The starting design is a 77-residue minibinder with three helices. It rests its first and third helices against a largely helical patch of its target, the ATP-dependent dethiobiotin synthetase BioD from Myxococcota.

Target sequence: MTRRVACVGTDTGVGKTEVVCRLLRQARARGVSMLPFKPVQSGDDDPGASDAERLCAAAGRSREDAEWIAPLRYAAPLAPGIADDPTPFLRPAVLTDGLAAPLARACAAQRELLARHDPAWLLVELAGGLWVPMPGGSWQPSWITALADDVIVIARAGLGTINHCLLTIDALRALGLEPRGVILCECVAPDPSNEHNAAVIAAARAIPVVGTLHHRRDDDDLLTPLLRALA

Starting binder: SQAEDQRDLREFVEEQGGRLERKARRYPPGSDRAQALRRAARDLRSAFRRLDRDYNDPAPQREYSRAFLEAMRELAR

Predicted structure:
């Protein structure tokens, strides 16, 4: 039975795709069965270098798998639910046709991906942070519940990350979506303020910070501590 | 298309209804928790059957949306 792990960011641009790609490459190099799933993608990616295509490449998967790995794509550089139809979010008392239909389509694509490959692990890369408007008028927590079994948090290593991690962890816990660990990502060169962030987050919320993806370093082992935290 | 959406929703409801029922079996029969999970599964399926018959009617759509949100809440808790 595939273990599905939601990779939830504390914000957009925190390094989710970089971390997931590293995990996929490490899994492939070590013979660990692991595939990506990016249920919804929107915005500024070049079609030839989109997050979905980066994920497929890291997993060693062909473009033929891309339609199940990344089933819903929206061209507009907006939150996916806004790109689809902003009305349910502007008028919450009005529920529209297809409220769950885009999520149901993402679930169908995930079922097909799992049926074709039967991986041991599926990394579900979510959009932006936690509270993202999603296609069909629902919010991203419902998508996490439908598409994943476990949750991890991915955050930048510096620039206010203690605050962002604690807020995200608290929100996930309030929803019943207990995060199993945190991975930090150095999206830019580190500075001394990064030194204590992992320890402070771990102490403040009794959660493991399982690893850091260091800036321009290719030897960080994220996979071993992640799988240990998920055991 | 509408037909594709209805097929996807039907499969989704079957999958999530099954998850709710399996989760309910992890609790004592008759417990409040098991009853809430089974109720969420029944409500989701019932609301979908009404939506499936009258897909473009706002009342079945609202009923389904309510049942969907409750199902996701119960799966997460």
């Amino acid at each position: 039975m595939t273990r599905r792990v939601a990779c939830v960011g504390t914000d957009t641009g925190v390094g989710k795709t970089e971390v997931v790609c590293r995990l996929l490459r490490q899994a492939r190099a070590r013979g660990v069965s692991m595939l990506p799933f990016k249920p919804v993608q929107s915005g500024d990616d070049d079609p030839g270098a989109s997050d979905a295509e980066r994920l497929c490449a890291a997993a060693g998967r062909s473009r033929e798998d891309a339609e199940w790995i990344a089933p819903l794509r929206y061209a507009a550089p907006l939150a996916p639910g806004i790109a689809d139809d902003p009305t349910p979010f502007l008028r919450p008392a009005v529920l529209t046709d297809g409220l769950a239909a885009p999520l149901a389509r993402a679930c169908a694509a995930q079922r097909e991906l799992l049926a074709r490959h039967d991986p041991a692990w599926l990394l579900v890369e979510l959009a932006g942070g936690l509270w993202v408007p999603m296609p069909g008028g629902s919010w991203q927590p419902s998508w996490i519940t439908a598409l994943a079994d476990d949750v991890i948090v991915i955050a930048r290593a510096g620039l206010g990350t203690i605050n962002h991690c604690l807020l995200t962890i608290d929100a996930l816990r309030a929803l019943g979506l207990e995060p199993r660990g945190v991975i930090l990502c150095e999206c830019v060169a580190p500075d001394p303020s990064n030194e204590h962030n992992a320890a402070v987050i771990a102490a403040a919320r009794a959660i493991p910070v399982v690893g850091t993806l260091h800036h321009r370093r290719d030897d960080d082992d994220l996979l071993t501590p992640l799988l240990r935290a998920l055991a | 298309s509408q037909a594709e959406d209805q097929r996807d929703l039907r499969e989704f409801v079957e999958e999530q209804g099954g998850r709710l029922e399996r989760k309910a079996r992890r609790y004592p029969p008759g417990s409040d928790r098991a009853q809430a999970l089974r109720r969420a599964a029944r409500d989701l399926r019932s609301a979908f059957r009404r939506l499936d018959r009258d897909y473009n009617d706002p009342a079945p759509q609202r009923e389904y949306s309510r049942a969907f949100l409750e199902a996701m809440r119960e799966l997460a808790r």

On binder helix 1, Asp5 forms a salt bridge with target Arg105, Glu11 and Glu15 pair with target Arg111, and Phe12 lies on a nonpolar patch. Helix 3 brings Phe68, Met72, Leu75 and Ala76 to the interface. All structures here, and all gains and losses in binding, are computed estimates rather than measurements. Every change is made to the binder, on the running best.

## Variant 1

Tyr64Arg, Ser65Thr and Met72Tyr alter helix 3. Tyr64 has no steady partner, Ser65 grazes target Leu99, and Met72 rests on target Ser142. True or false: this variant is predicted to bind less well than the start?

Result: True, by a wide margin. No reliable bound arrangement emerges, and the effects of the three changes cannot be separated.

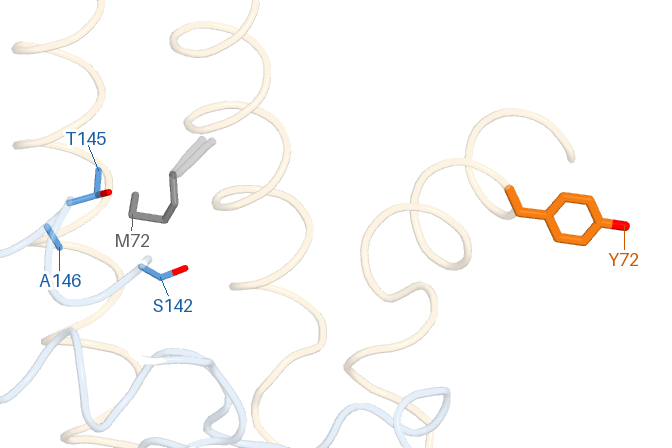
Met72Tyr laid onto the earlier pose, with the old side chain gray, the new one orange, and target Ser142, Thr145 and Ala146 blue. In every panel, a dashed line is a polar contact in that particular model; some don't hold up in repeat predictions, and the text doesn't count them.

## Variant 2

Glu11His replaces a helix 1 acid that pairs with target Arg111. What is the expected affinity change?

Result: A predicted decrease. His11 only brushes Arg111, although binder Arg62 gains contact with target Leu95. Histidine is mostly uncharged, so the lost salt bridge is the likely cost.

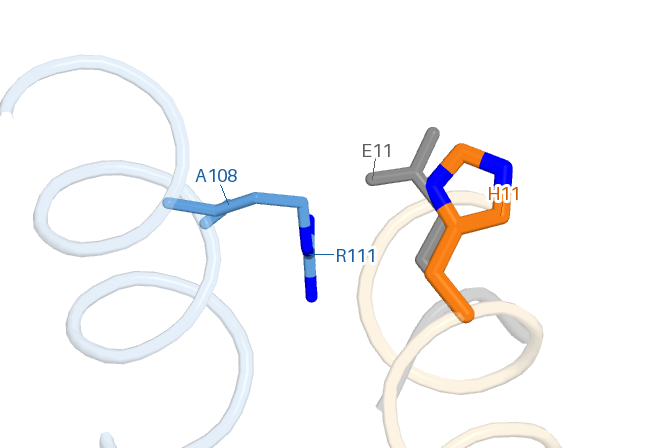
Glu11His beside target Ala108 and Arg111.

## Variant 3

Met72Leu swaps the helix 3 side chain lying on target Ser142. Does it enhance modelled binding?

Result: No, it sharply reduces predicted binding, and the binder's placement becomes uncertain. Both residues are nonpolar, which suggests that methionine's reach and flexible, unbranched shape matter here.

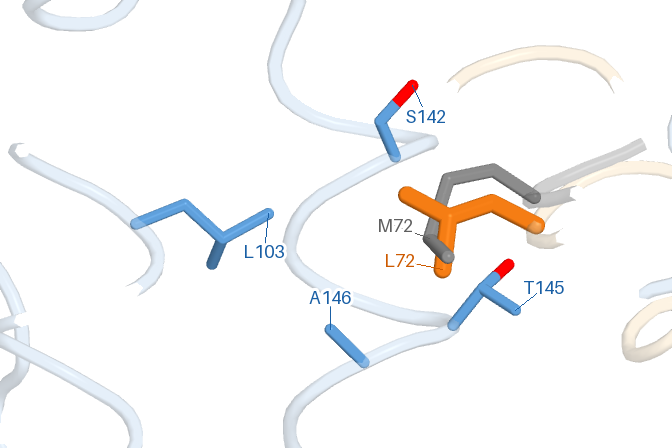
Met72Leu near target Leu103, Ser142, Thr145 and Ala146.

## Variant 4

Arg19Asn is paired with Met72Leu, again opposite target Ser142. Arg19, on helix 1, hydrogen-bonds to the backbone of target Thr145 but sits near the like charge of target Arg4. If built, would this variant beat the running best?

Result: Probably not; it is predicted to fall far short, with no convincing fit. Removing the possible repulsion does not rescue Met72Leu.

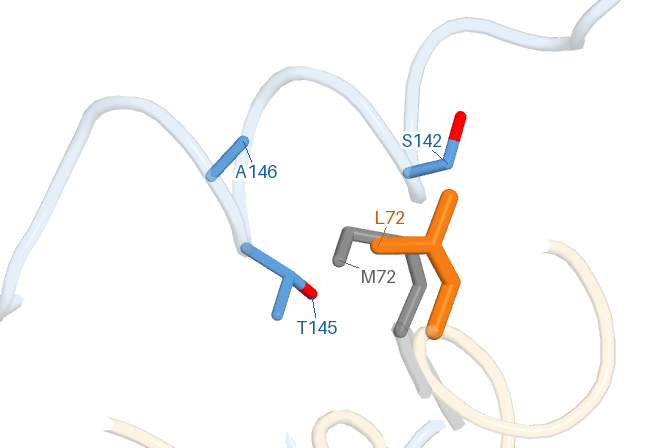
Met72Leu facing target Ser142, Thr145 and Ala146.

## Variant 5

Asp5Glu, Arg19Asn and Phe68Val span both contact helices. Asp5 meets target Ala101 and Arg105, Arg19 bonds to target Thr145, and Phe68 covers target Ala100, Leu103 and Ser142. Are these changes likely to harm binding?

Result: Yes, severe harm is predicted, and the binder cannot be placed reliably. Three contact sites change at once, so none can be singled out.

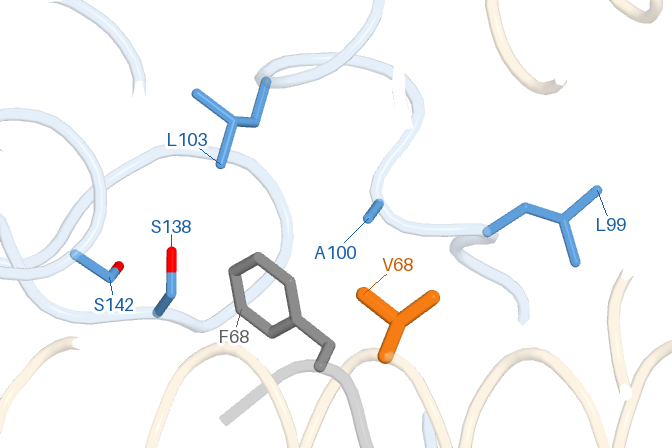
Phe68Val among target Ala100, Leu103 and Ser142.

## Variant 6

Asp32Pro on helix 2 and Ala59Gly on helix 3 replace residues without steady target contacts, while Tyr55Trp replaces a loop residue that skims target Ala101. How would you characterise the outcome?

Result: Improved predicted binding, making this the running best. Trp55 lies against target Leu99, Pro32 and Gly59 remain off the interface, and binder Leu9 loses its packing on target Ala101 and Ala104. The larger ring may bury more nonpolar surface, but its contribution is not isolated.

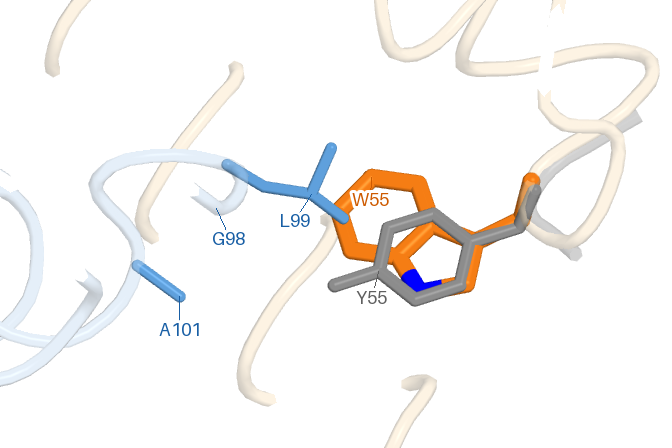
Tyr55Trp beside target Gly98, Leu99 and Ala101.

## Variant 7

Phe68Asp and Leu69Glu put acids on helix 3. Phe68 now contacts target Ala100, Leu103, Ser138 and Ser142, and Leu69 just reaches Ser142. True or false: modelled binding falls below the running best?

Result: True, far below, with no dependable pose. Placing charges against this uncharged patch probably strips them of water without offering a partner.

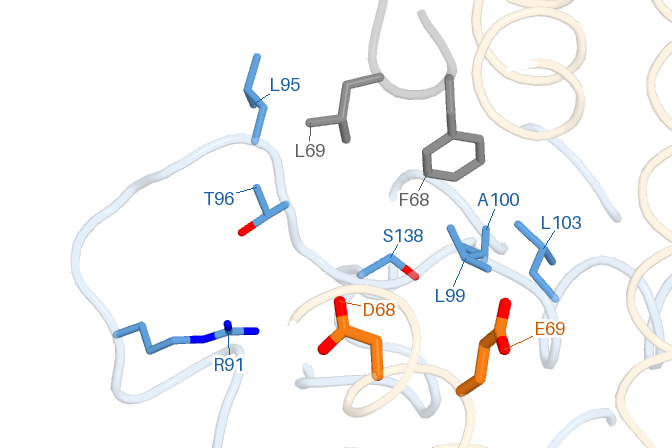
Phe68Asp and Leu69Glu laid onto the earlier pose, near target Leu99, Ala100, Leu103 and Ser138.

## Variant 8

Glu15Trp puts an aromatic ring where helix 1 makes a salt bridge to target Arg111. What affinity change do you expect?

Result: A large computed decrease. Trp15 lies against Arg111, binder Leu9 regains target Ala104, and binder Gln16 and Met72 reach target Ala146. However, the salt bridge disappears, as does one between binder Asp8 and target Arg105. The added contacts apparently cannot replace these charge pairs.

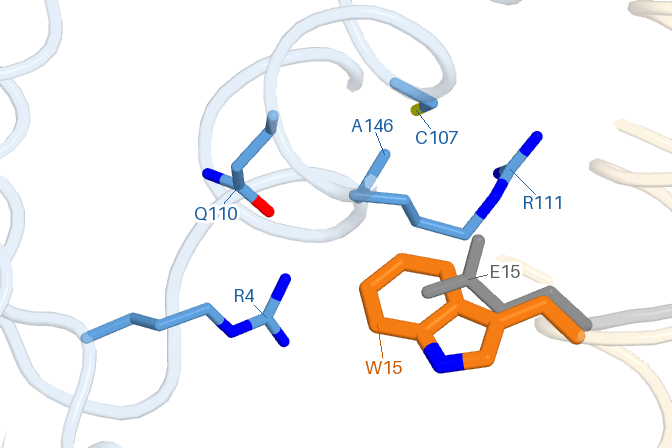
Glu15Trp near target Cys107, Arg111 and Ala146.

## Variant 9

Arg19Glu reverses the charge near target Arg4 and Thr145, while Phe68Tyr adds a hydroxyl to the ring on target Ala100 and Leu103. Does this variant enhance predicted binding?

Result: No, predicted binding drops steeply and no clear pose remains. Losing arginine's backbone hydrogen bond or burying the hydroxyl could be responsible.

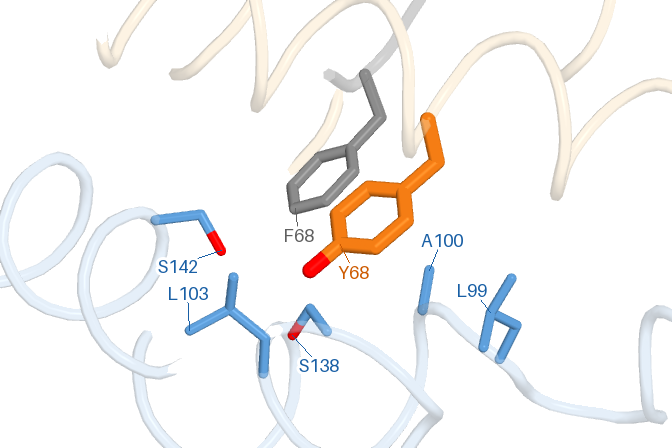
Phe68Tyr among target Ala100, Leu103, Ser138 and Ser142.

## Variant 10

Arg73Asp changes a helix 3 residue with no lasting target contact. Assuming it were built, would it outbind the running best?

Result: Probably not; it is expected to trail badly, and its docking is uncertain. The contacts do not explain this, though aspartate is generally a poor helix former.

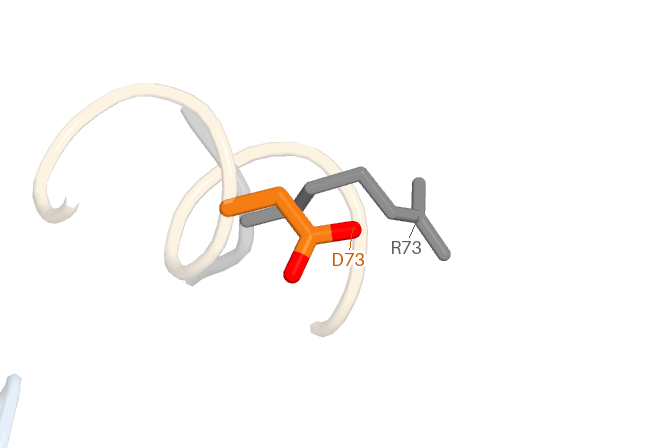
Arg73Asp, with no target residue close enough to draw.

## Variant 11

Glu15Asp, Arg19Thr and Ser65Ala all shorten side chains. Glu15 pairs with target Arg111, Arg19 bonds to target Thr145, and Ser65 lightly touches target Leu95 and Gly98. Is this likely to be harmful?

Result: Yes, likely very harmful, with no trustworthy complex predicted. The shorter residues at 15 and 19 may fail to reach their partners.

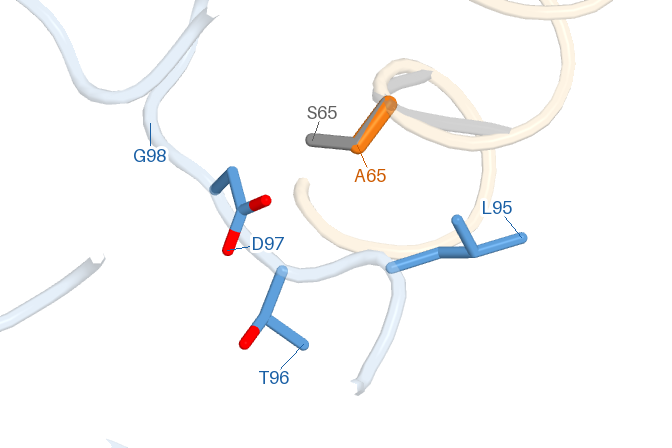
Ser65Ala laid onto the earlier pose, near target Leu95 and Gly98.

## Variant 12

Asp8Thr, Leu51Tyr and Met72Ala alter one helix each. Asp8 contacts target Ala104 and pairs with target Arg105, Leu51 rests on target Leu99, and Met72 on target Ser142 and Thr145. How would you describe the binding outcome?

Result: Greatly impaired predicted binding, without a settled pose. Removing both a salt bridge and methionine's packing is a plausible cause, though Tyr51 may contribute.

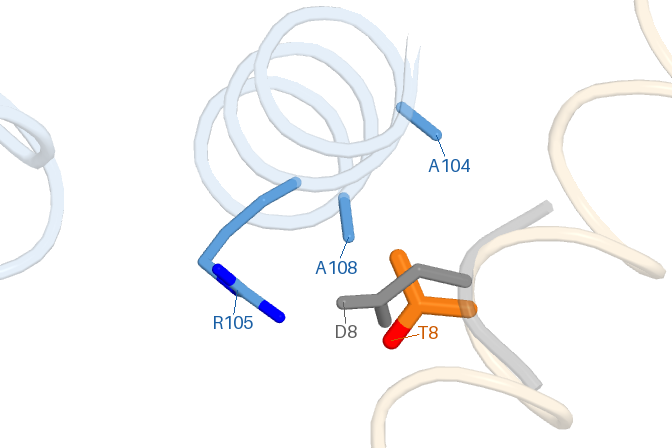
Asp8Thr laid onto the earlier pose, beside target Ala104, Arg105 and Ala108.

## Variant 13

Trp55Ile shrinks the loop residue on target Leu99, and Met72Asn puts a polar group opposite target Ser142 and Thr145. True or false: predicted binding weakens?

Result: True, and greatly; the binder finds no reliable position. Both changes remove nonpolar bulk, and either could matter.

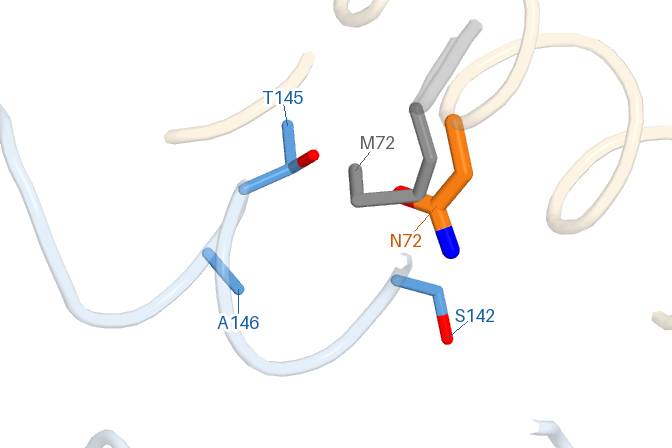
Met72Asn facing target Ser142, Thr145 and Ala146.

## Variant 14

Phe12Ile on helix 1 joins Gln61Val and Arg66Ile on helix 3. Phe12 covers target Leu103, Ala104 and Cys107, Gln61 meets target Leu99, and Arg66 has no steady partner. What is the expected effect on affinity?

Result: A large predicted decrease, leaving the pose unresolved. Isoleucine may not cover the patch as a flat ring does, but the accompanying changes cloud that inference.

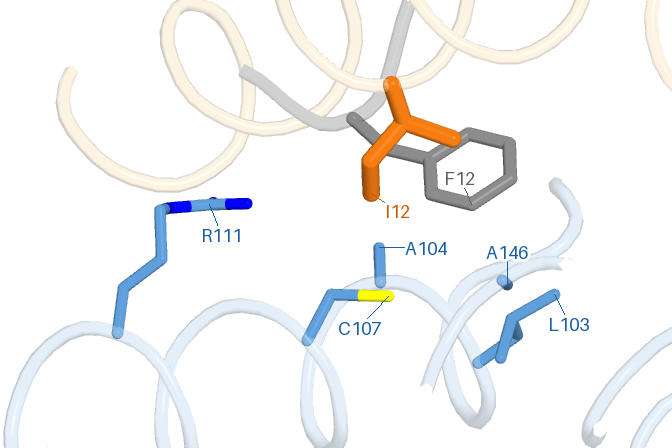
Phe12Ile against target Leu103, Ala104 and Cys107.

## Variant 15

Leu9Ile reshapes a helix 1 residue that now only grazes target Leu99, Ala100 and Ala104. Does it enhance computed binding?

Result: Yes, computed binding improves, and this becomes the running best. Ile9 settles against target Ala101. Branching closer to the backbone seems to suit that small neighbour.

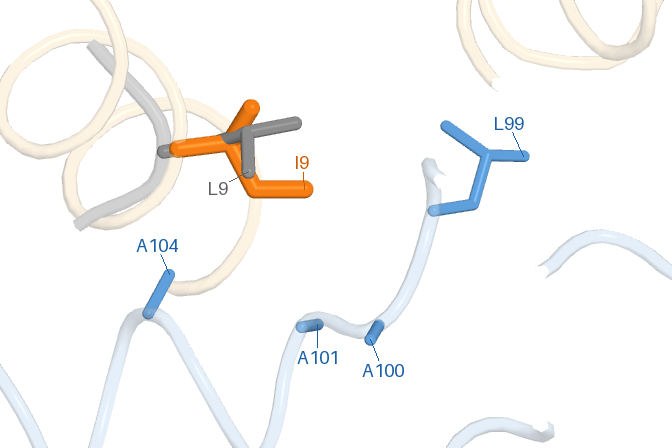
Leu9Ile near target Leu99, Ala100, Ala101 and Ala104.

## Variant 16

Leu69Met and Met72Val shift methionine along helix 3. Leu69 brushes target Ser142, while Met72 lies on target Ser142 and Thr145. If made, would this variant beat the running best?

Result: Probably not; it is modelled as far weaker, with no credible placement. Methionine one turn away apparently cannot stand in for Met72.

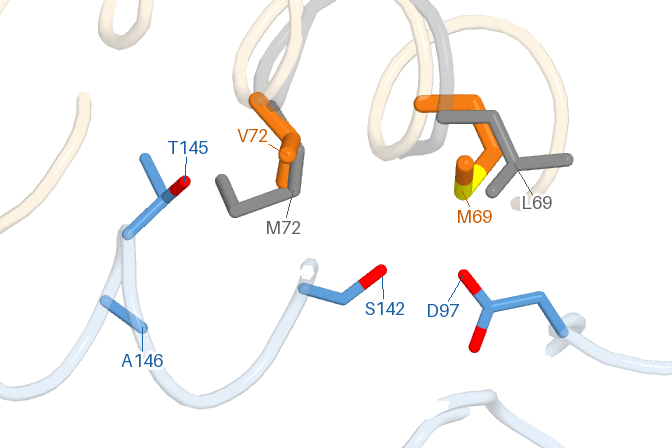
Met72Val and Leu69Met near target Ser142, Thr145 and Ala146.

## Variant 17

Tyr64Asn replaces a helix 3 ring that now rests on target Gly98 and Leu99. Is it likely to hurt binding?

Result: Yes, the predicted loss is large. Asn64 holds no steady contact, and binder Asp5 and Phe68 lose their packing on target Ala101 and Ser142, respectively. Binder Asp8 also loses its salt bridge to target Arg105. The ring may help seat both helices.

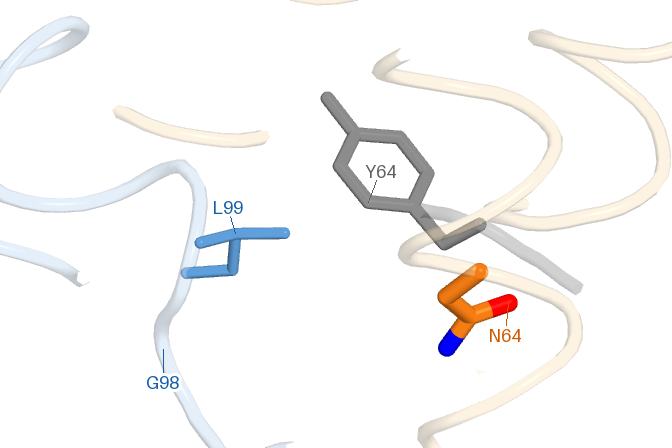
Tyr64Asn beside target Gly98 and Leu99.

## Variant 18

Ser65Arg and Phe68Val alter helix 3, where Ser65 now hydrogen-bonds to the backbone of target Gly98 and Phe68 contacts target Leu103 and Ser142. How would you characterise the outcome?

Result: Improved predicted binding, and both changes are kept. Arg65 lies against target Leu95, Val68 has no steady contact, and binder Met72 extends to target Ala146. Arginine's long hydrocarbon stem may offset the lost ring. Phe68Val also appears in the much poorer variant 5, so its context seems to matter.

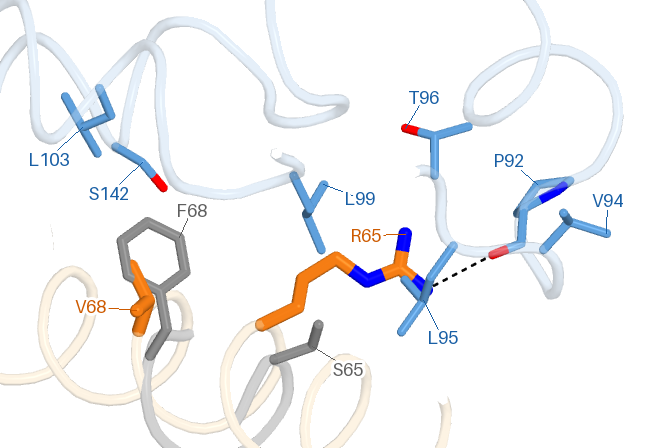
Ser65Arg and Phe68Val near target Leu95, Leu99, Leu103 and Ser142.

## What the target wants

The best design is variant 18, carrying Leu9Ile, Asp32Pro, Tyr55Trp, Ala59Gly, Ser65Arg and Phe68Val. It is predicted to bind far better than the start, through a confidently modelled interface.

Final binder: SQAEDQRDIREFVEEQGGRLERKARRYPPGSPRAQALRRAARDLRSAFRRLDRDWNDPGPQREYRRAVLEAMRELAR

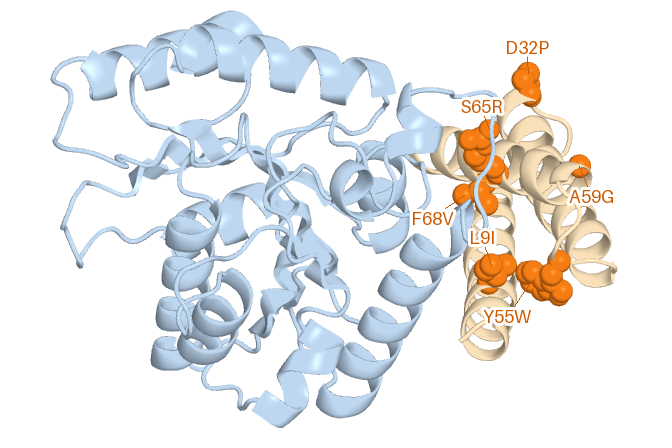
The final complex, with the target pale blue, the binder pale orange and side chains that differ from the start as orange spheres.

On helix 1, the predictions favor acids facing the target's arginines: Glu4, Asp5 and Asp8 for Arg105, and Glu11 and Glu15 for Arg111. Alongside them, they favor Ile9 on target Ala101 and, less certainly, the Phe12 ring on target Leu103, Ala104 and Cys107. Binder Arg19 keeps its backbone hydrogen bond to target Thr145, though it is never changed alone.

On helix 3, they favor flexible Met72 across target Ser142, Thr145 and Ala146. Every variant replacing it fares far worse, although only leucine is tested alone. Binder Arg62 and Arg65 lay long side chains on target Leu95, and Ala76 meets target Leu177. Position 68 can do without its ring when Arg65 is present.

The predictions argue against breaking the salt bridges to target Arg111 or placing acids at binder positions 68 and 69 together. They also disfavor Tyr64Asn and Arg73Asp, even though neither position makes a steady contact in the final complex.